A glutamate on a helix of the target, a VOC family protein from Bacteroidota, sat in the middle of the binding site, among further acidic side chains and a few nonpolar ones. The binder was a nanobody, numbered here sequentially along its chain rather than by an antibody scheme.

Target sequence: MAVPYKPAGFHNVTACTRVEDAPGCVAFLKRVFDAQDEGPELRNVKKDDGSFHVAEVKIGDTIIMVFQANEQWQAQPFSVYLYVEDCDLVYERAIANGAMSLMEPADLFYGDRNGGIRDAWGNEWWIATHKEDVSLGELAKRENAMRS

Starting nanobody: QVQLQESGGGLVQAGGSLRLSCAASGRTDDIKLVGWFRQAPGKEREFVAAIFTATDRPKYVDSVKGRFTISRDNSKNTVYLEMNSLKPEDTAVYYCGAATELRGSYSKPEDYDYWGQGTQVTVSS

Predicted starting complex, target first:
Amino acid sequence: MAVPYKPAGFHNVTACTRVEDAPGCVAFLKRVFDAQDEGPELRNVKKDDGSFHVAEVKIGDTIIMVFQANEQWQAQPFSVYLYVEDCDLVYERAIANGAMSLMEPADLFYGDRNGGIRDAWGNEWWIATHKEDVSLGELAKRENAMRS
Amino acid sequence: QVQLQESGGGLVQAGGSLRLSCAASGRTDDIKLVGWFRQAPGKEREFVAAIFTATDRPKYVDSVKGRFTISRDNSKNTVYLEMNSLKPEDTAVYYCGAATELRGSYSKPEDYDYWGQGTQVTVSS
């Protein structure tokens, strides 16, 4: 029997970050974003010393990959937009766990409340809560008003 | 262990002001969140305000927004609640709570690990 081209639990695009201290990064994601690194959809194999080449972690409904950087594949952090139920709380949790603020949570013109942080591995997380469905017509009005 | 002691309650006429204090002692460097709650007779303990210690950013229940201000003096391990334009419906026992971890919310009593004994606020008409 042929296997599906995409494993269960994955979407067609998976974000990848490559960082110098991948185990520390995974621990941060678990503590701040409730990331899960165990489960039937995750393909995590650790060496006896707890090290790994890659970890798959699930945040909400989405799996991302954290790679251990090395001399050949140097660190390459990502920038992602993350929806959570309470972006103010998650932003505060990130700061309390060593993240640096890029933008304090604020209500933005397109209907999200959003705050930005950079973690200790260089990844940018734009932490948002959707507050308002803004129609395309209203969005255009708001953008035109900002140009005035 | 963290111990919390509220002070500053009392009797005040409607329109008046009071400043509550919540003094923390013990292992205070682990506190991530301090909140004020209140409980009127026959009612559940309800959220009033909170402050995050990493950023000093406040949160308020809508009914007190613009009238109450929460602030923190880190050098004294003390959190204040300045209550202005007080109304009879603000009458309650006010409790200070502290949490050493940030959980899934900040507005529920179960989000807090430690509590003070409470201080009575009575607003007469």
């Amino acid at each position: 029997m042929a296997v599906p081209y995409k494993p269960a639990g994955f979407h067609n695009v998976t974000a990848c970050t490559r960082v110098e201290d991948a185990p520390g990064c995974v621990a941060f994601l678990k503590r701040v974003f409730d990331a899960q690194d165990e489960g039937p959809e995750l393909r995590n194999v650790k060496k006896d010393d707890g090290s790994f080449h890659v970890a798959e972690v699930k945040i909400g409904d989405t799996i991302i990959m954290v790679f251990q950087a090395n001399e050949q594949w140097q660190a390459q952090p990502f920038s992602v937009y993350l929806y959570v139920e309470d972006c103010d709380l998650v932003y505060e949790r990130a700061i309390a766990n060593g993240a640096m603020s890029l933008m304090e949570p604020a209500d933005l013109f397109y209907g999200d409340r959003n705050g930005g942080i950079r973690d200790a591995w260089g990844n940018e997380w734009w932490i948002a809560t959707h507050k308002e469905d803004v129609s395309l017509g209203e969005l255009a009005k708001r953008e035109n008003a900002m140009r005035s | 262990q963290v111990q919390l002691q509220e002070s500053g309650g009392g009797l005040v006429q409607a329109g008046g002001s009071l400043r509550l204090s919540c003094a923390a002692s013990g292992r205070t460097d682990d506190i991530k969140l301090v909140g004020w709650f209140r409980q009127a007779p026959g009612k559940e303990r309800e959220f009033v305000a909170a402050i995050f210690t990493a950023t000093d950013r406040p949160k308020y229940v809508d009914s007190v927004k613009g009238r109450f201000t929460i602030s923190r003096d880190n050098s004294k391990n003390t959190v204040y609640l300045e209550m202005n334009s007080l109304k009879p419906e603000d009458t309650a026992v006010y409790y200070c709570g502290a949490a050493t971890e940030l959980r899934g919310s900040y507005s529920k009593p179960e989000d807090y690990d430690y509590w003070g004994q409470g201080t009575q606020v009575t607003v007469s008409s």

All structures and binding effects were computed, not measured, and may be mistaken.

That glutamate, Glu92, shared its helix with Asp88, Leu89, Arg93, Ile95 and Ala96, while Asp86, Glu104 and Pro105 lay in nearby loops. From the binder's CDR2, Thr55 hydrogen-bonded to Glu92, Arg57 formed salt bridges with Asp88, Glu92 and Glu104, and Lys59 paired with Asp88. In CDR3, the backbones of Leu102 and Arg103 hydrogen-bonded to the target's Arg93. Every replacement below was made in the binder, on the running best.

## Step 1: Val34Met, Phe52Leu, Tyr106Arg

Val34 had no steady target contact, Phe52 rested against the target's Leu89 and Glu92, and Tyr106 grazed its Asp86. With these replacements, the binder's predicted hold loosened. Met34 stayed clear, Leu52 added contact with Asp88, and Arg106 paired with Asp86 and lay against Leu89. Despite these and other gains, the binder's Arg57 lost its bridge to Glu92, and Ala54 and Thr55 left the target's Ala96 and Ile95. Contacts at the edge may have cost better ones at the centre.

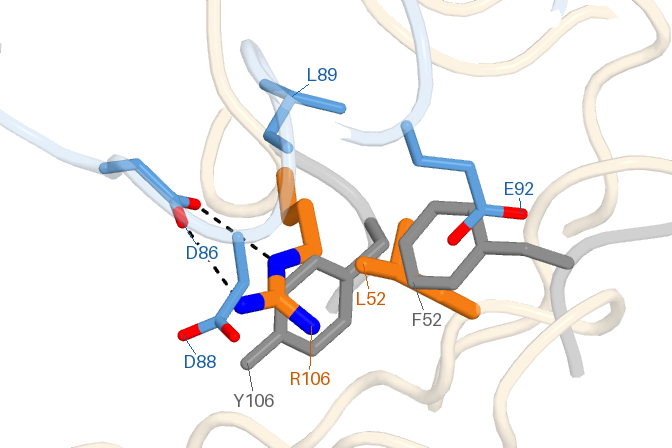
Phe52Leu and Tyr106Arg near the target's Asp86, Asp88, Leu89 and Glu92, with old side chains gray, new ones orange and target residues blue. Here and below, any dashes link polar atoms that lie close in one sampled model; the discussion ignores those that don't recur across predictions.

## Step 2: Ser105Ala

Ser105, in CDR3, only brushed the target's Leu89. Predicted affinity went down. Alanine brushed the same residue, so the contacts offered no explanation; the lost hydroxyl may have helped shape the loop.

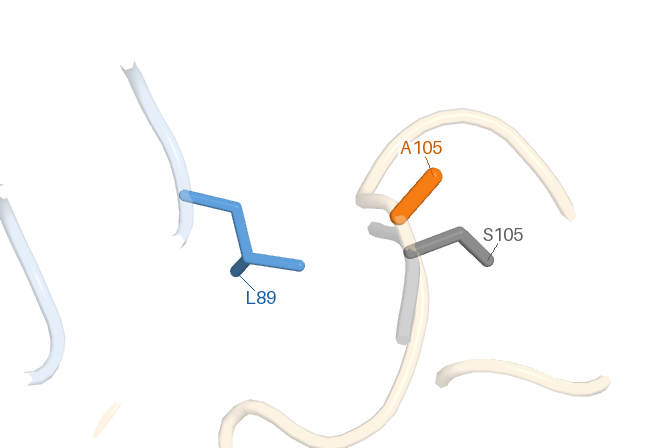
Ser105Ala beside the target's Leu89.

## Step 3: Phe52His, Glu101Met, Gly104Ala

Phe52 lay on the target's Leu89 and Glu92, Glu101 had no lasting contact, and Gly104 skimmed Leu89 and Arg93. The replacements greatly weakened predicted binding. No reliable bound arrangement emerged. A more polar ring or a stiffer CDR3 could have been responsible, but the effects could not be separated.

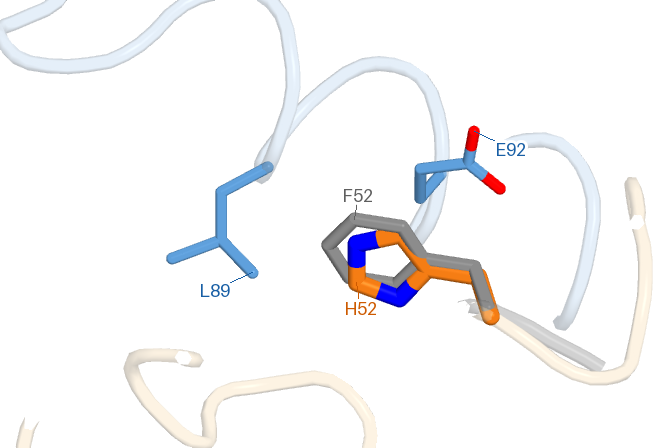
Phe52His laid onto the earlier design's pose, with the target's Leu89 and Glu92.

## Step 4: Lys32Gln, Tyr106Ile

Lys32, in CDR1, made no steady contact, and Tyr106 grazed the target's Asp86. With both replaced, the modelled hold tightened, and this became the running best. Gln32 lightly touched the target's Ala96 and Ile106 its Leu89, while the binder's Phe52 slipped off Leu89. These faint contacts explained little, though removing a positive charge from the vicinity of the target's Arg93 might have helped.

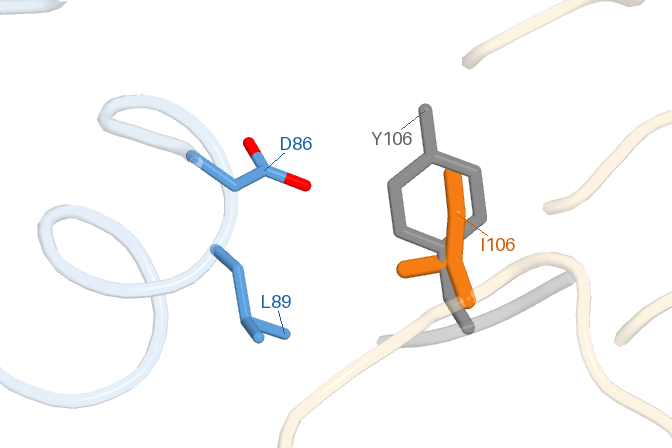
Tyr106Ile with the target's Asp86 and Leu89.

## Step 5: Gln32Asn, Lys59Glu, Leu102Ala

Gln32 brushed the target's Ala96, Lys59 paired with its Asp88 near the like-charged Arg113, and Leu102 lay against Glu92 and Arg93. Computed affinity fell sharply. The binder could not be placed with confidence. Glutamate would face an acidic partner and alanine would give up most of leucine's packing, so either was a plausible cause.

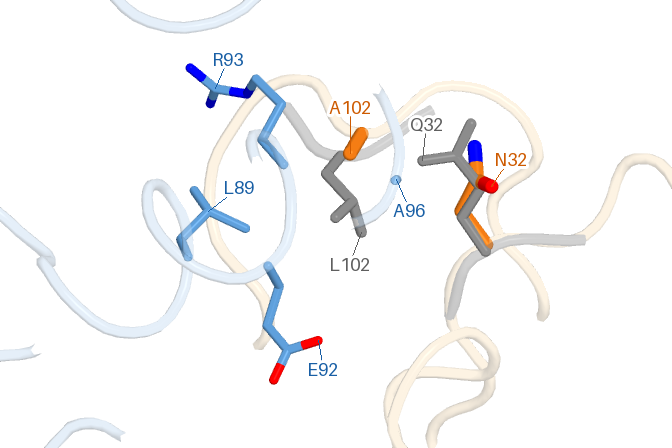
Leu102Ala and Gln32Asn laid onto the earlier design's pose, with the target's Leu89, Glu92, Arg93 and Ala96.

## Step 6: Leu102Met

Leu102 covered the target's Glu92 and Arg93, with a backbone hydrogen bond to the latter. Methionine left predicted binding essentially unchanged and was not kept. It preserved those contacts and reached Leu89, as did the binder's Phe52. A flexible nonpolar chain of similar size apparently served about as well as leucine.

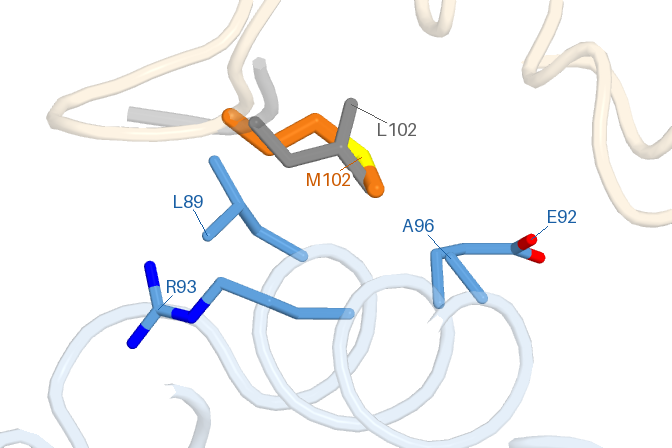
Leu102Met among the target's Leu89, Glu92, Arg93 and Ala96.

## Step 7: Gly104Ile

Gly104 made glancing contact with the target's Leu89 and Arg93. With isoleucine there, the predicted hold loosened. The added bulk touched those residues just as lightly, although the binder's Phe52 regained Leu89. Glycine permits backbone angles that other residues disfavor, and CDR3 may have relied on that freedom.

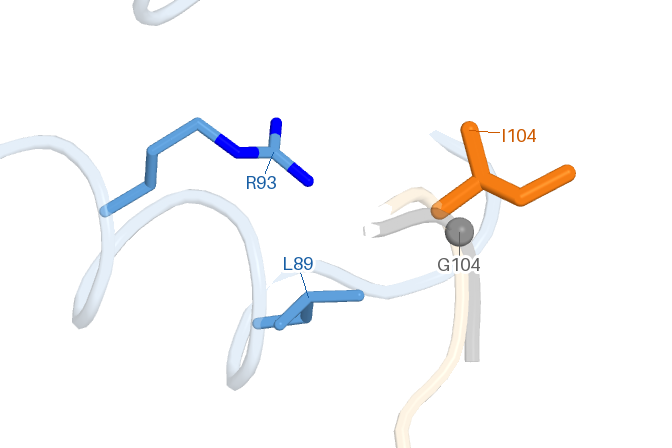
Gly104Ile near the target's Leu89 and Arg93.

## Step 8: Thr55Ile, Leu102Tyr, Gly104Ala

Thr55 hydrogen-bonded to the target's Glu92 and rested on Ile95, Leu102 lay on Glu92 and Arg93, and Gly104 skimmed Leu89 and Arg93. Expected affinity dropped steeply. No dependable complex was found. The variant removed a bonding hydroxyl, introduced a large ring and gave up the loop's glycine, any of which might have mattered.

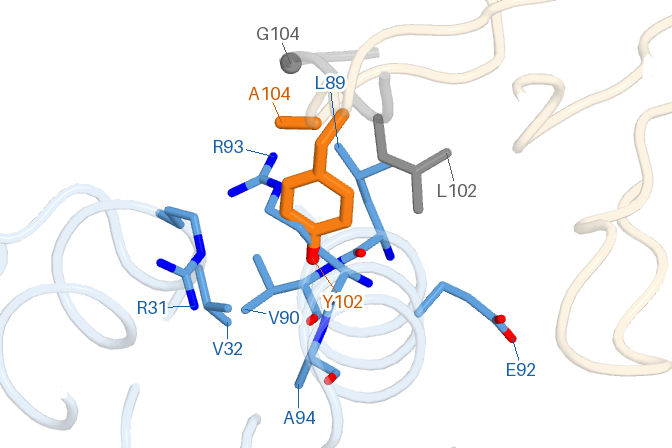
Leu102Tyr and Gly104Ala laid onto the earlier design's pose, with target residues including Leu89, Glu92 and Arg93.

## Step 9: Asp29Ser

Asp29, in CDR1, had no steady contact with the target. The replacement left modelled binding about the same and was not carried forward. Serine also stayed clear, which probably explained the indifference. The binder's Phe52 regained the target's Leu89 without evident benefit.

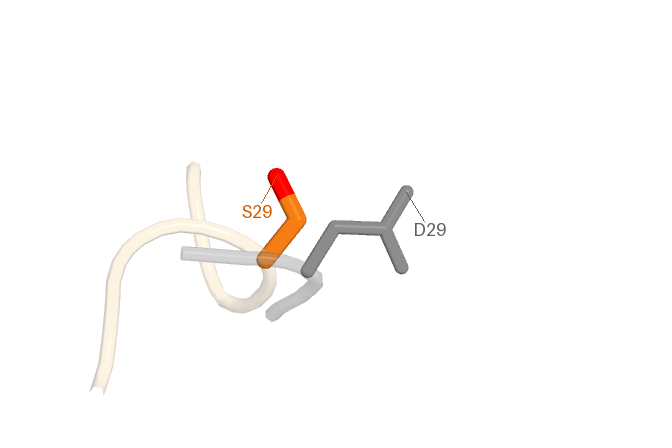
Asp29Ser, with no target residue close enough to be drawn.

## Step 10: Phe52Trp, Ala54Phe, Lys59Arg

Phe52 rested on the target's Glu92, Ala54 on its Ala96, and Lys59 paired with its Asp88. With these replacements, the predicted hold barely changed, and the running best stood. Both new rings kept their predecessors' partners. Arg59 switched to Asp86, away from Arg113, while the binder's Arg57 lost its bridge to Glu104. There seemed to be room for larger residues, though gains and losses may have cancelled.

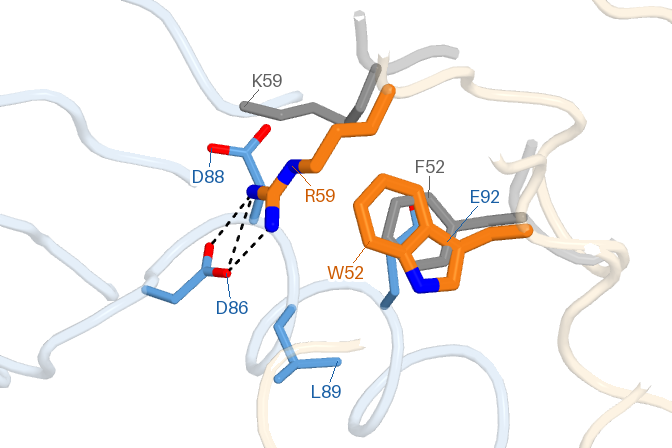
Lys59Arg and Phe52Trp with the target's Asp86, Asp88, Leu89 and Glu92.

## Step 11: Ala54Trp, Arg57Met

Ala54 touched the target's Ala96, while Arg57 bridged Asp88, Glu92 and Glu104 and lay against Pro105. Predicted affinity went far down. The binding mode became uncertain. Methionine cannot neutralize a cluster of carboxylates, making the lost arginine the likelier cause, though tryptophan's bulk could not be excluded.

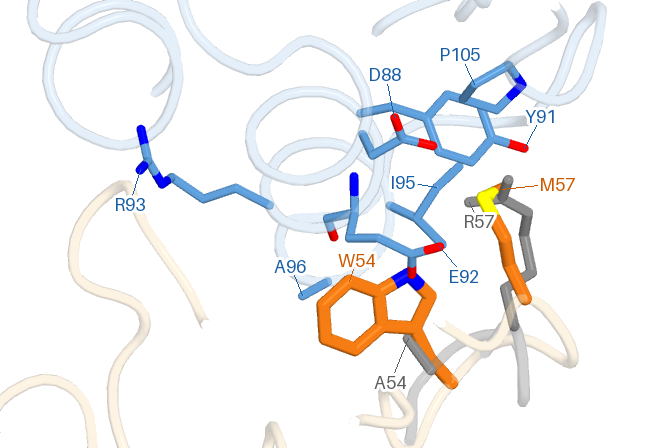
Arg57Met and Ala54Trp laid onto the earlier design's pose, with target residues including Asp88, Glu92, Ala96 and Pro105.

## Step 12: Leu102Ile

Leu102 still lay against the target's Glu92 and Arg93, its backbone bonded to Arg93. Isoleucine strengthened predicted binding and entered the running best. It added contact with Leu89, though the backbone bond disappeared. The binder's Gln32, Phe52 and Ala54 settled against the target's Ala96, Leu89 and Ile95 respectively; its Arg57 left Pro105, and its Lys59 moved clear of Arg113. Methionine had also reached Leu89 without a gain, so isoleucine's stiffer, branched shape probably seated the binder better along the helix.

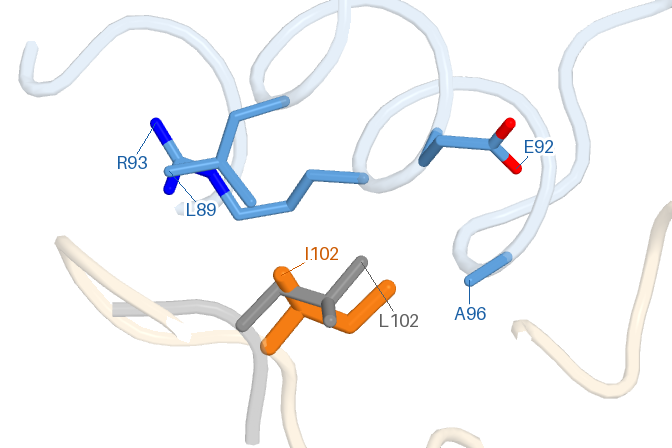
Leu102Ile among the target's Leu89, Glu92, Arg93 and Ala96.

## Step 13: Thr55Ala, Gly104Phe, Ser105Asn

Thr55 held the target's Glu92 and Ile95, Gly104 skimmed Leu89 and Arg93, and Ser105 brushed Leu89. With all three replaced, the computed hold loosened drastically. No trustworthy placement remained. Alanine could not supply threonine's hydrogen bond, and both CDR3 positions had already proved sensitive alone, so the damage may have been shared.

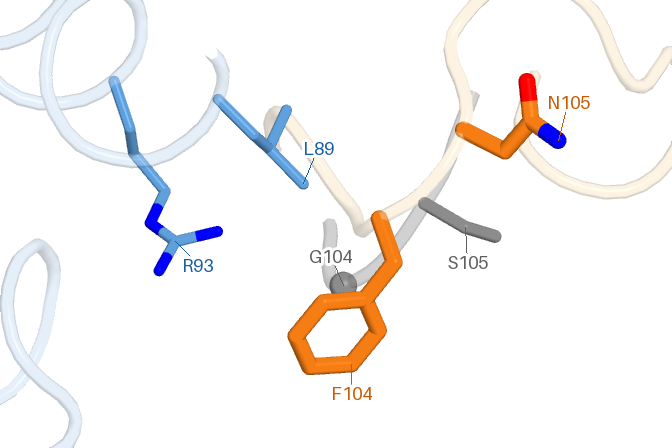
Gly104Phe and Ser105Asn with the target's Leu89 and Arg93.

## Step 14: Gln32Leu, Phe52Tyr

Gln32 rested on the target's Ala96, and Phe52 on its Leu89 and Glu92. Modelled affinity declined. Leu32 kept Ala96, but Tyr52 retained only Glu92, and the binder's Ala54 lost the target's Ile95. Poorer packing along the helix was a possible reason, although neither replacement was tested alone.

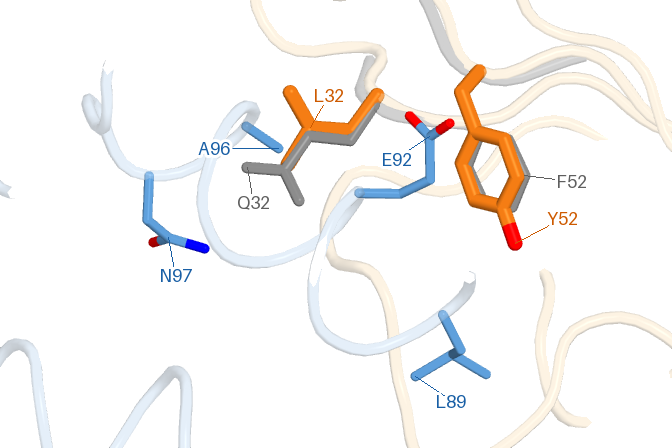
Phe52Tyr and Gln32Leu with the target's Leu89, Glu92, Ala96 and Asn97.

## Step 15: Ala54Lys, Ile106Tyr, Asp111Tyr

Ala54 lay against the target's Ile95 and Ala96, Ile106 brushed Leu89, and Asp111 had no steady contact. Together the replacements strengthened predicted binding, giving a new running best. Lys54 kept only Ala96, the restored Tyr106 grazed Asp86 and Leu89, and Tyr111 stayed clear. The binder's Arg57 regained Pro105, while its Phe52 lost Leu89. No new salt bridge appeared, but adding a lysine and removing an aspartate made the binder more positive, which may have suited the acidic site.

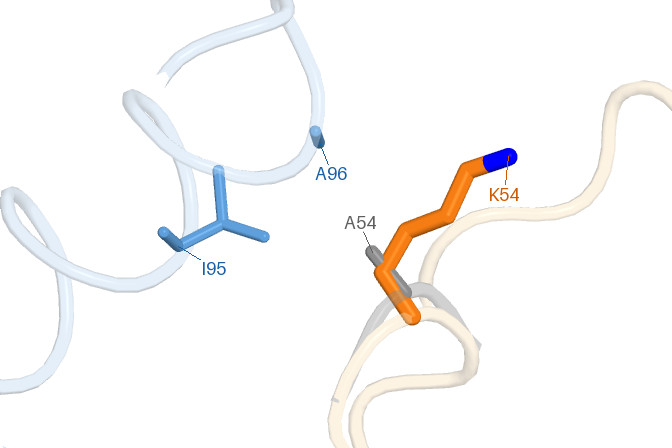
Ala54Lys beside the target's Ile95 and Ala96.

## Step 16: Thr55Ile, Ile102Phe, Ser105Gly

Thr55 hydrogen-bonded to the target's Glu92, Ile102 spanned Leu89, Glu92 and Arg93, and Ser105 brushed Leu89. With these replacements, the predicted hold loosened greatly. The complex could not be modelled with confidence. As in step 8, a lost hydroxyl at binder position 55 came with a ring at 102, leaving their effects entangled.

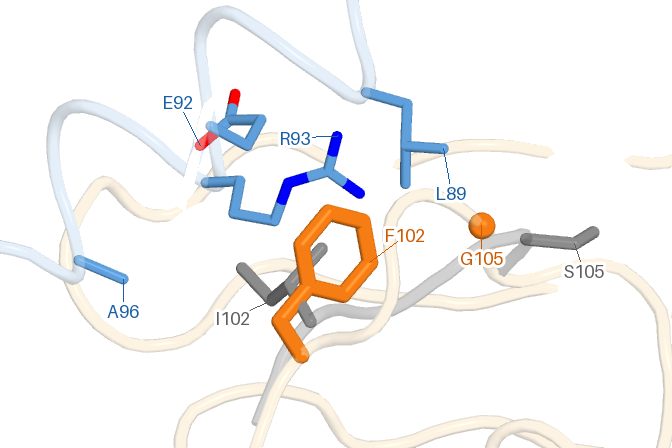
Ile102Phe and Ser105Gly laid onto the earlier design's pose, with the target's Leu89, Glu92, Arg93 and Ala96.

## Step 17: Phe52Ile, Arg57Phe

Phe52 rested on the target's Glu92, and Arg57 bridged Asp88, Glu92 and Glu104 while lying against Pro105. Expected affinity fell a long way. No convincing bound structure resulted. An uncharged ring among those acids could not replace the salt bridges, echoing step 11, though Ile52 may also have contributed.

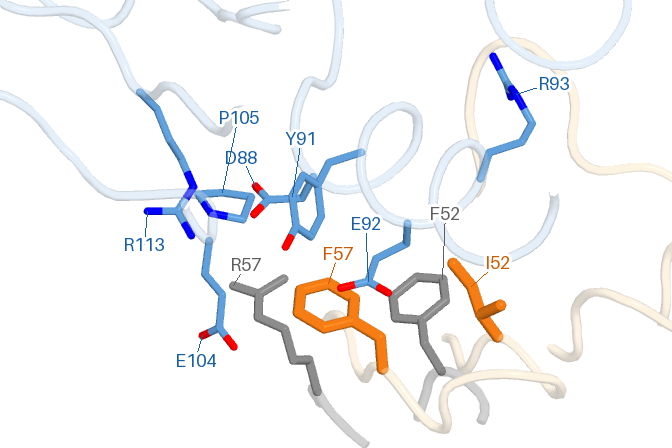
Arg57Phe and Phe52Ile with target residues including Asp88, Glu92, Glu104 and Pro105.

## Step 18: Thr55Val, Arg103His, Gly104Asn

Thr55 contacted the target's Glu92 and Ile95, Arg103 bonded to Arg93 through its backbone, and Gly104 skimmed Leu89 and Arg93. The replacements severely weakened predicted binding. The binder's position was left unresolved. Valine has threonine's shape without its hydroxyl, which pointed to the lost hydrogen bond, but the CDR3 changes were also plausible causes.

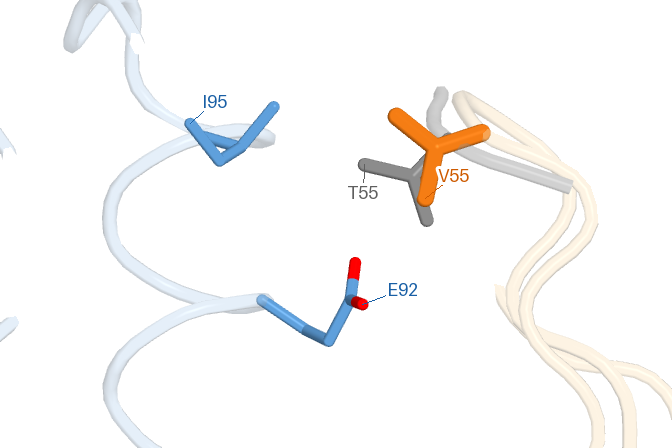
Thr55Val with the target's Glu92 and Ile95.

## The resulting design

The overall best came from step 15. It carried Lys32Gln, Ala54Lys, Leu102Ile and Asp111Tyr, with position 106 back at tyrosine. Its interface was confidently modelled, and it was predicted to bind far better than the start.

Final nanobody: QVQLQESGGGLVQAGGSLRLSCAASGRTDDIQLVGWFRQAPGKEREFVAAIFTKTDRPKYVDSVKGRFTISRDNSKNTVYLEMNSLKPEDTAVYYCGAATEIRGSYSKPEYYDYWGQGTQVTVSS

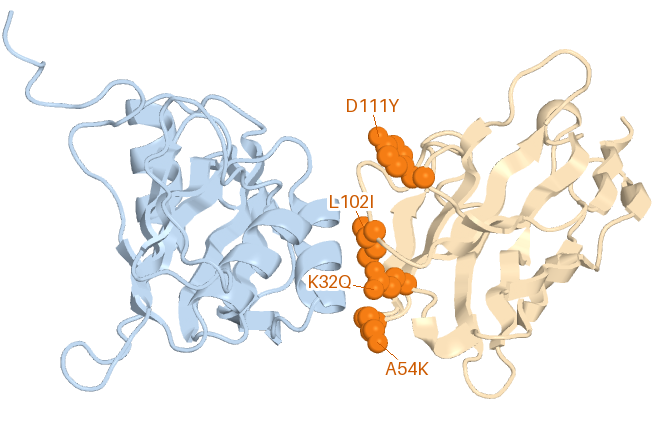
The whole final complex, target pale blue and binder pale orange, with side chains that differ from the start as orange spheres.

## What the target wanted

The predictions favored a binder built around the target's Glu92: arginine at binder position 57 to bridge it with Asp88 and Glu104, threonine at 55 to hydrogen-bond to it, and a positive residue at 59 for the neighboring aspartates. Every variant lacking Arg57 or Thr55 fared far worse, though each carried other replacements too.

Along the helix, they favored a medium-sized aliphatic residue at binder position 102, with isoleucine giving the only gain traced to a single replacement. Phenylalanine at 52, or possibly tryptophan, suited the surface of Glu92. Gln32 and Lys54 met the target's Ala96, and the Arg103 backbone held its Arg93.

They argued against replacing the binder's Gly104 or Ser105, light as their contacts were. With less certainty, they also disfavored an acid at 59, alanine or a ring at 102, and new peripheral contacts made at the expense of those to Glu92.